# Mutating a minibinder against a tetracyclin repressor-like protein

The target is a tetracyclin repressor-like C-terminal domain-containing protein from Amycolatopsis.

Target sequence: MPDSGTLRDDLLAYATSLAKYLTSPAGNALDRTLASAGDDPITQQLRDQYWDARYAQPGQIAAWAVKRGELPEATDPRFVLELLVAPPHFRIVLTREPLDPDLPARIVDALLHGLLPAADGPPRSRLS

Starting binder sequence: MSLFEQLKKALHESKELAKRFIKENKDVNLTDDDYEWILGLVDEGKEYGLTDDEIRASVAIALHYIKKQN

Co-folded model of the target and the binder:
Amino acid sequence: MPDSGTLRDDLLAYATSLAKYLTSPAGNALDRTLASAGDDPITQQLRDQYWDARYAQPGQIAAWAVKRGELPEATDPRFVLELLVAPPHFRIVLTREPLDPDLPARIVDALLHGLLPAADGPPRSRLS
Amino acid sequence: MSLFEQLKKALHESKELAKRFIKENKDVNLTDDDYEWILGLVDEGKEYGLTDDEIRASVAIALHYIKKQN
């Protein structure tokens, strides 16, 4: 069996660090500024550079997990990153809700184990 | 090295890194509050394990925003 404990630990460490940064005074102010910034070319270039830098480490974690067989070959590493980082940003930047201490672990476990019960029977219908 | 001396060294390093990243951008008039924001991005980034590239990118965004407000 693949050692998903190492993948989980890496994702959890990253998500925990992100949550702390997003609740810190300077980091919080930056992300609120970035969320309200315009779409002029310089702002977009800086936004792209920022997210490229932020995604480099967790993207590498996800890509290596796919290569090692810990995640399915069809896994999209960008989508894994989006699922990992979107809930803290949604709570802190959009709904302005506090982060509970368990949020990083809940995100990682939902991502790795899915939200639906495993199906052993016939294929279920899919939204298309 | 004492805890106090460690904290002083860390703050000095954050100030030097902040100066460097500020110089990498166009001239920007910084209020004291603006400078505290930039210093905070560096200091918090180091504390929470962001890379220099991540910190540099965050400072560039903050300085661009500050420039647009001027």

All structures here are computed, and every statement about binding is a prediction drawn from a modelled interface rather than a measurement.

## 1. L41S/S58I

What does L41S/S58I do to the starting binder?

Predicted affinity decreases sharply, and the mutant cannot be placed reliably on the target. Originally, binder Leu41 in helix 3 rests against target Ala26 and Leu30, while binder Ser58 in helix 4 meets target Leu30 and Tyr50. Serine probably removes useful nonpolar surface, and isoleucine may crowd the same patch. The starting design remains the current lead.

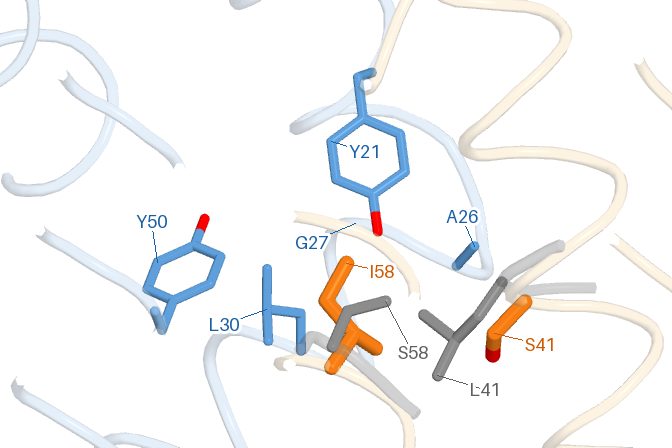
L41S/S58I is shown near target Ala26, Leu30 and Tyr50, with old side chains gray, new ones orange and target residues blue. Here and below, any dashes link polar atoms that lie close in one sampled model; the discussion ignores those that don't recur across predictions.

## 2. E44L/E54K

How does replacing two glutamates, in E44L/E54K, turn out?

It is predicted to be highly damaging, leaving no dependable bound arrangement. In the current lead, Glu44 in helix 3 hydrogen-bonds to target Ser24 and the backbone of Ala26 and Gly27, and binder Glu54 in helix 4 forms a salt bridge with target Arg54. Leucine cannot supply those hydrogen bonds, and lysine would face a like charge, so either could contribute.

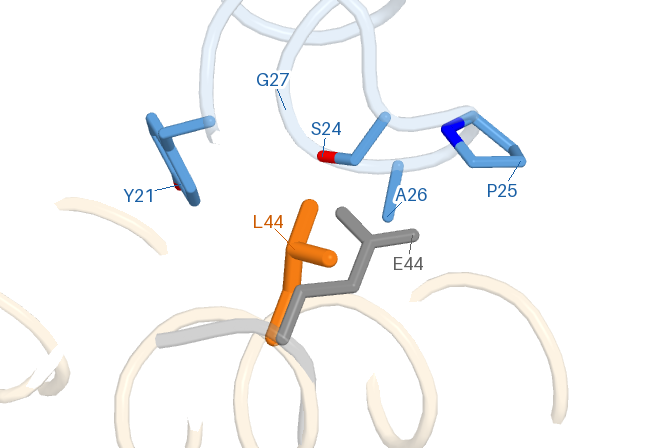
E44L is overlaid on the earlier pose beside target Tyr21, Ser24, Ala26 and Gly27.

## 3. D53N/E54Q

What happens when D53N/E54Q turns two acids in helix 4 into amides?

The mutant is predicted to bind far worse. Binder position 53 gives up only a glancing contact with target Ala53. Binder Gln54 gains a hydrogen bond to that alanine's backbone but loses target Arg54, salt bridge included. Because amides roughly preserve shape, the missing charge is a likely cause.

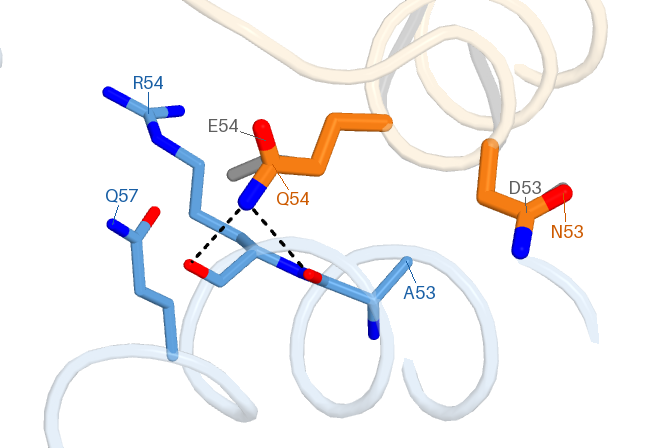
D53N/E54Q appears with target Ala53, Arg54 and Gln57.

## 4. I61F/H64N

Farther along helix 4, what is the effect of I61F/H64N?

Predicted affinity increases. Binder Ile61 touches target Leu30, Leu34, Leu46 and Tyr50; phenylalanine keeps the leucines and trades Tyr50 for Thr33, Ala37 and Arg47. Binder Asn64 lets go of target Ile42 but retains Leu46 and the hydrogen bond to Thr43. The broad ring plausibly covers this leucine-rich surface more fully, although the two mutations cannot be credited separately. Both are carried forward in the current lead.

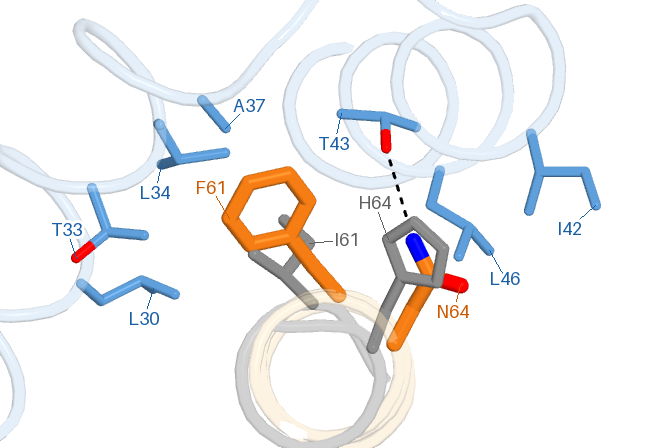
I61F/H64N is shown among target Leu30, Thr33, Leu34, Ala37, Thr43 and Leu46.

## 5. L41M/S58W

How does the current lead respond to L41M/S58W?

The pair is predicted to be strongly deleterious. Binder Met41 adds target Ala29 to its contacts, and binder Trp58 reaches target Leu30 as well as Tyr50. However, binder Trp37 loses target Ala26 and Ala29, including its hydrogen bond to the Ala26 backbone. The added bulk may gain local contact at the cost of dislodging a neighbor.

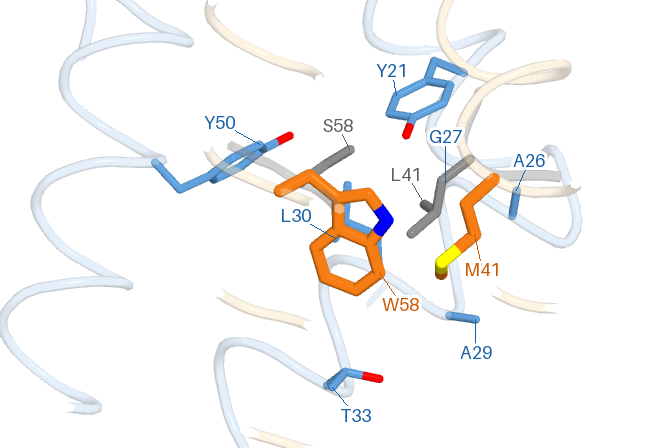
L41M/S58W is drawn with target Ala26, Ala29, Leu30 and Tyr50.

## 6. L41Y/K68M

What follows from L41Y/K68M, in helices 3 and 4?

A large decrease in predicted affinity follows. Binder Tyr41 keeps leucine's contacts with target Ala26 and Leu30, but binder Trp37 again parts from target Ala26 and Ala29. Binder Lys68 has a salt bridge to target Asp40, which uncharged methionine only brushes. Both crowding and the lost charge pair are plausible causes.

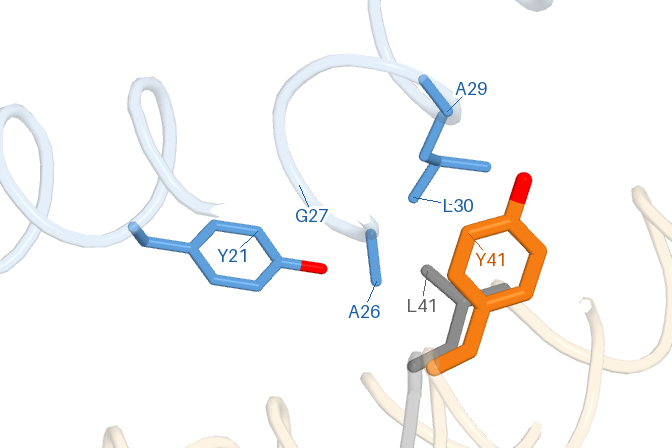
L41Y is seen beside target Ala26, Ala29 and Leu30.

## 7. E44L/E54L

What if both glutamates become leucine, in E44L/E54L?

This mutant is predicted to bind worse. Binder Leu44 still touches target Tyr21 and Ser24 but makes none of glutamate's hydrogen bonds. Binder Leu54 lies against target Tyr50, Ala53 and Arg54 without a salt bridge. Nonpolar contact seems to compensate only partly for the lost polar interactions.

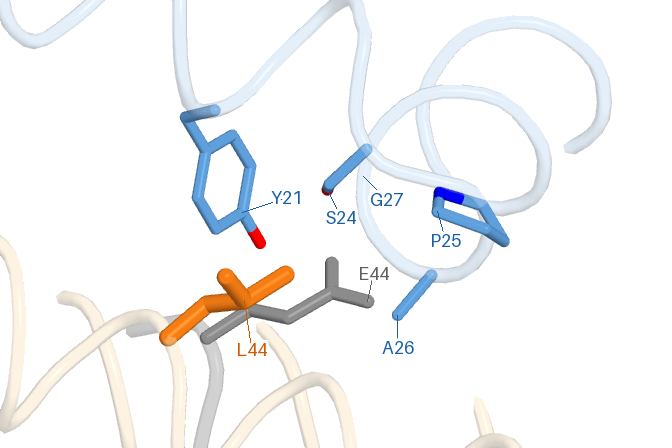
E44L is shown with target Tyr21, Ser24, Pro25, Ala26 and Gly27.

## 8. G45N/N64F

How do the larger side chains of G45N/N64F fare?

They are predicted to be very harmful. In helix 3, binder Asn45 presses against target Tyr21, which glycine only grazes, and binder Glu44 loses target Tyr21 and Pro25. Binder Phe64 contacts target Ile42, Thr43 and Leu46 but forfeits the hydrogen bond to Thr43. That loss, or crowding in helix 3, may outweigh the hydrogen bonds that binder Lys68 gains to target Thr43 and the Ala37 backbone.

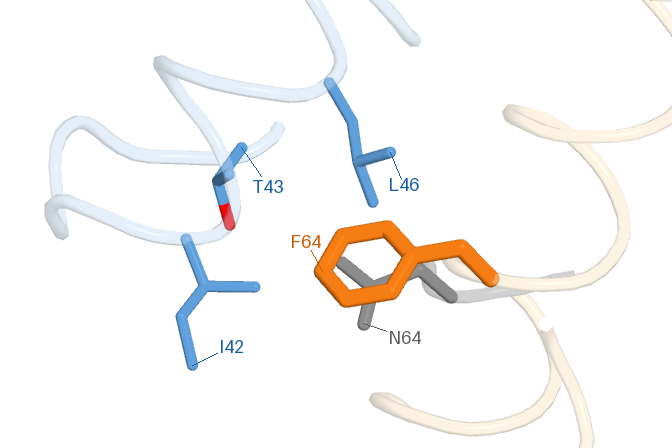
N64F appears next to target Ile42, Thr43 and Leu46.

## 9. L41H/T51V

What does L41H/T51V do to predicted affinity?

It decreases steeply. Binder His41 keeps no lasting hold on target Ala26 or Leu30, and binder Trp37 loses target Leu30 and its hydrogen bond to Ala26. Binder loop position 51 skims target Gln57 before and after. This suggests that polar histidine is a poor match for the nonpolar patch that leucine covers.

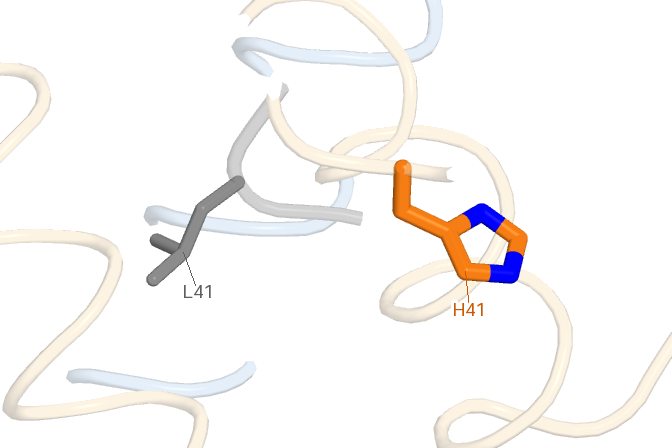
L41H is shown with the earlier binder overlaid on the new pose and no target residue near enough to draw.

## 10. E5Q/A10V

In helix 1, what comes of E5Q/A10V?

The pair is predicted to be neutral. Neither binder position makes sustained contact with the target before or after mutation, which probably explains why so little changes. These mutations are not carried forward.

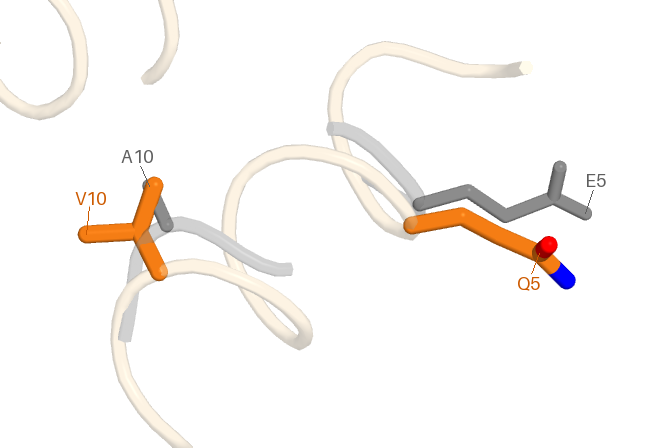
E5Q/A10V is shown with no target residue within drawing distance.

## 11. E24A/Y48F

What is the effect of E24A/Y48F, in helices 2 and 3?

It is predicted to be beneficial. Binder position 24 has no persistent target contact in either form. Binder Phe48, like tyrosine, lies against target Lys20 and Tyr21 and makes a backbone hydrogen bond to target Ser17. Elsewhere, binder Ser58 regains target Leu30, but the contacts at the mutated sites do not explain the gain. Both mutations join I61F/H64N in the current lead.

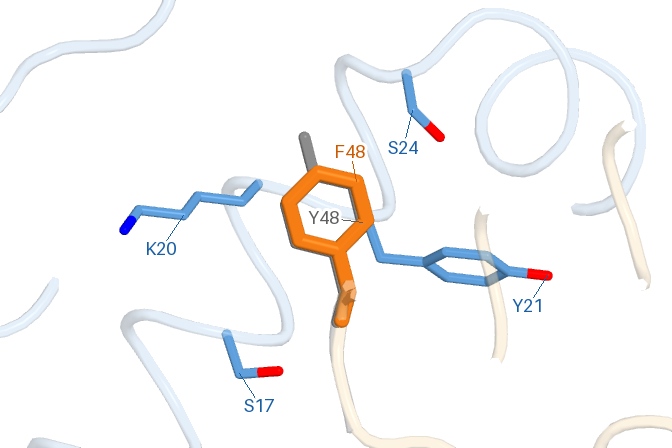
Y48F is drawn beside target Ser17, Lys20, Tyr21 and Ser24.

## 12. G45A/K68N

How does G45A/K68N compare with the current lead?

It is predicted to bind much worse. Binder Ala45 lacks glycine's faint contact with target Tyr21. Binder Asn68 preserves the hydrogen bond that lysine now makes to target Thr43 but loses target Asp40. A short, neutral amide cannot form that salt bridge, which may account for much of the decline.

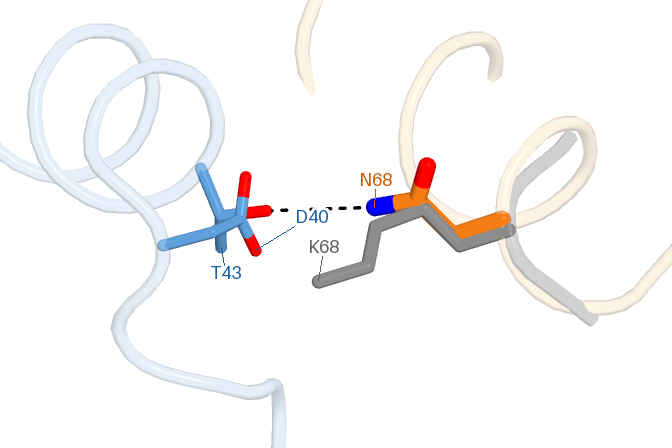
K68N is shown with target Asp40 and Thr43.

## 13. A60M/Y65E

What happens with A60M/Y65E in helix 4?

Predicted affinity decreases greatly. Binder Met60, like alanine, hardly reaches target Leu46. Binder Tyr65 covers target Thr33 and Ala37, whereas glutamate keeps only Thr33, and binder Phe61 exchanges target Leu30 for Thr43. A charged group probably suits this uncharged patch less well than an aromatic ring.

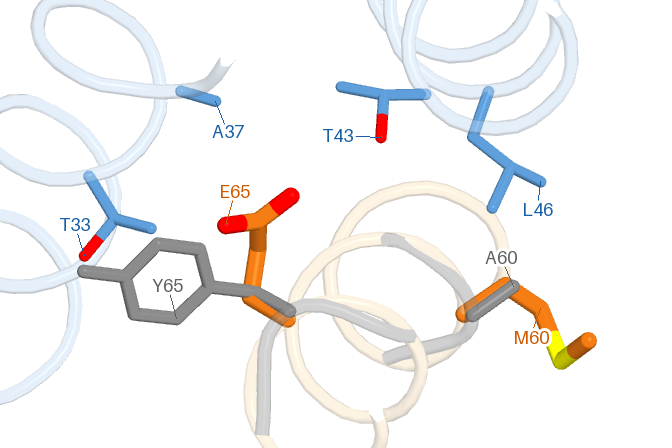
A60M/Y65E appears with target Thr33, Ala37, Thr43 and Leu46.

## 14. E54K/Y65M

How does E54K/Y65M, in the same helix, perform?

The combination is predicted to be severely damaging. Binder Met65 retains tyrosine's contacts with target Thr33 and Ala37. Binder Lys54 gains a hydrogen bond to target Gln57 but sits against target Arg54 with no salt bridge, and binder Leu50 loses that arginine. Charge repulsion is a likely explanation, though removing the ring may also matter.

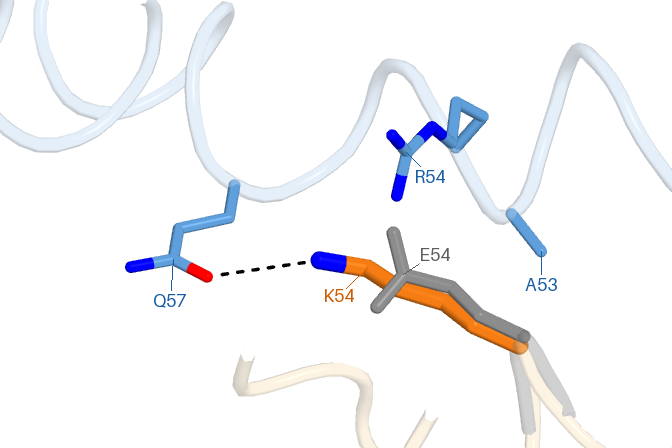
E54K is seen near target Ala53, Arg54 and Gln57.

## 15. G45I/K68N

What results from G45I/K68N?

The mutant is predicted to bind far worse. Binder Asn68 again keeps target Thr43 and loses Asp40. Binder Ile45 leans on target Tyr21, while binder Trp37 loses target Ala26 and binder Glu44 fits less closely against target Ser24. A branched side chain may wedge helix 3 out of position, adding to the cost of the lost salt bridge.

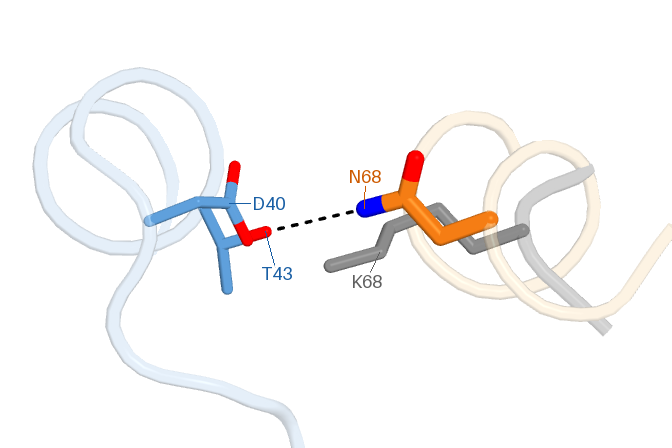
K68N is drawn alongside target Asp40 and Thr43.

## 16. F48Y/N64V

How does F48Y/N64V, which restores the original tyrosine, fare?

It is predicted to be very harmful. Binder position 48 keeps the same partners. Binder Val64 still touches target Leu46 but cannot hydrogen-bond to Thr43; binder Ser58 also loses target Leu30, and binder Phe61 loses target Ala37. Together with mutant 8, this suggests that position 64 needs a polar group, although the restored tyrosine may contribute.

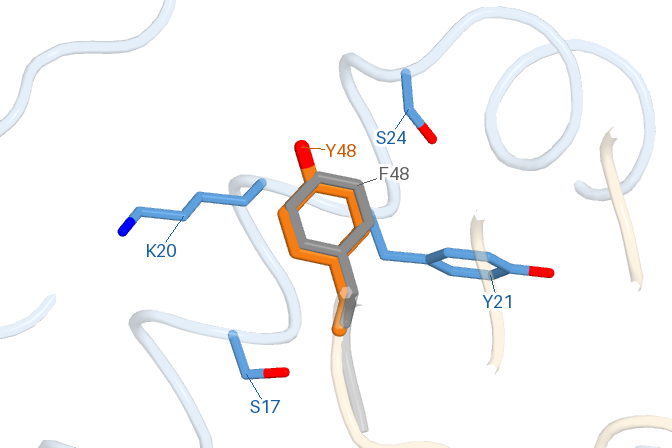
F48Y is shown beside target Ser17, Lys20, Tyr21 and Ser24.

## 17. E44W/F48R

What does E44W/F48R do in helix 3?

It is predicted to be strongly deleterious, and no reliable complex emerges. Tryptophan cannot accept the hydrogen bonds that link binder Glu44 to target Ser24, Ala26 and Gly27. Arginine would put a positive charge where binder Phe48 meets target Lys20 and Tyr21. Without a trustworthy structure, both explanations remain tentative.

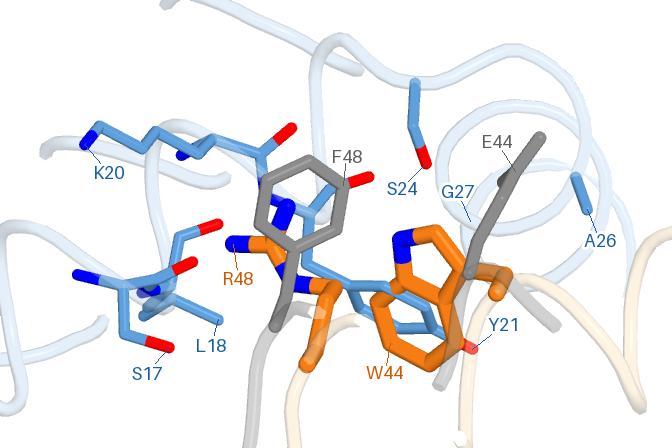
E44W/F48R is overlaid on the earlier pose near target Ser17, Lys20, Tyr21, Ser24, Ala26 and Gly27.

## What this target wants from a binder

The best design overall is mutant 11, which carries E24A/Y48F/I61F/H64N and is predicted to bind far better than the starting binder.

Final sequence: MSLFEQLKKALHESKELAKRFIKANKDVNLTDDDYEWILGLVDEGKEFGLTDDEIRASVAFALNYIKKQN

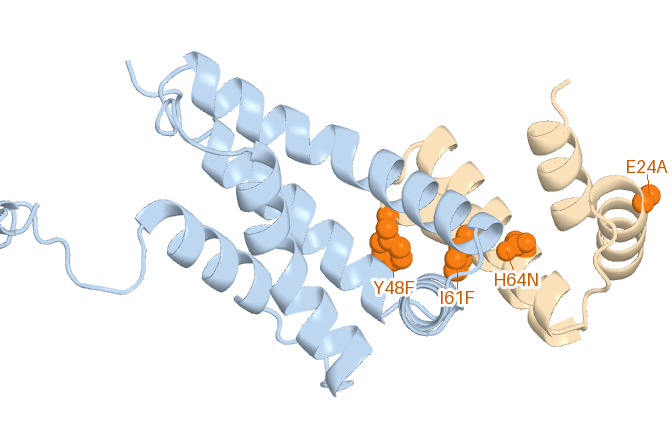
The final complex shows the target in pale blue, the binder in pale orange and side chains that differ from the start as orange spheres.

The predictions favor a nonpolar center built from binder helices 3 and 4. Binder Trp37 and Leu41 cover target Ala26 and Leu30, and binder Phe61 spans target Leu30, Leu34 and Leu46. Aromatic rings flank this center, with binder Phe48 against target Lys20 and Tyr21, and binder Tyr65 against target Thr33 and Ala37.

They also favor matched polar partners: a hydrogen-bond acceptor at binder Glu44 for target Ser24 and the nearby backbone, a negative charge at binder Glu54 for target Arg54, a compact polar group at binder Asn64 for target Thr43, and a positive charge at binder Lys68 for target Asp40.

Because every mutant changes two residues, preferences at single positions are inferences. With that caution, the predictions argue against removing either salt bridge, replacing binder Leu41, making binder positions 44 or 64 nonpolar, or placing charge at 48 or 65. They also favor keeping binder Gly45 and Ser58 small, since extra contact there comes with losses for neighboring residues.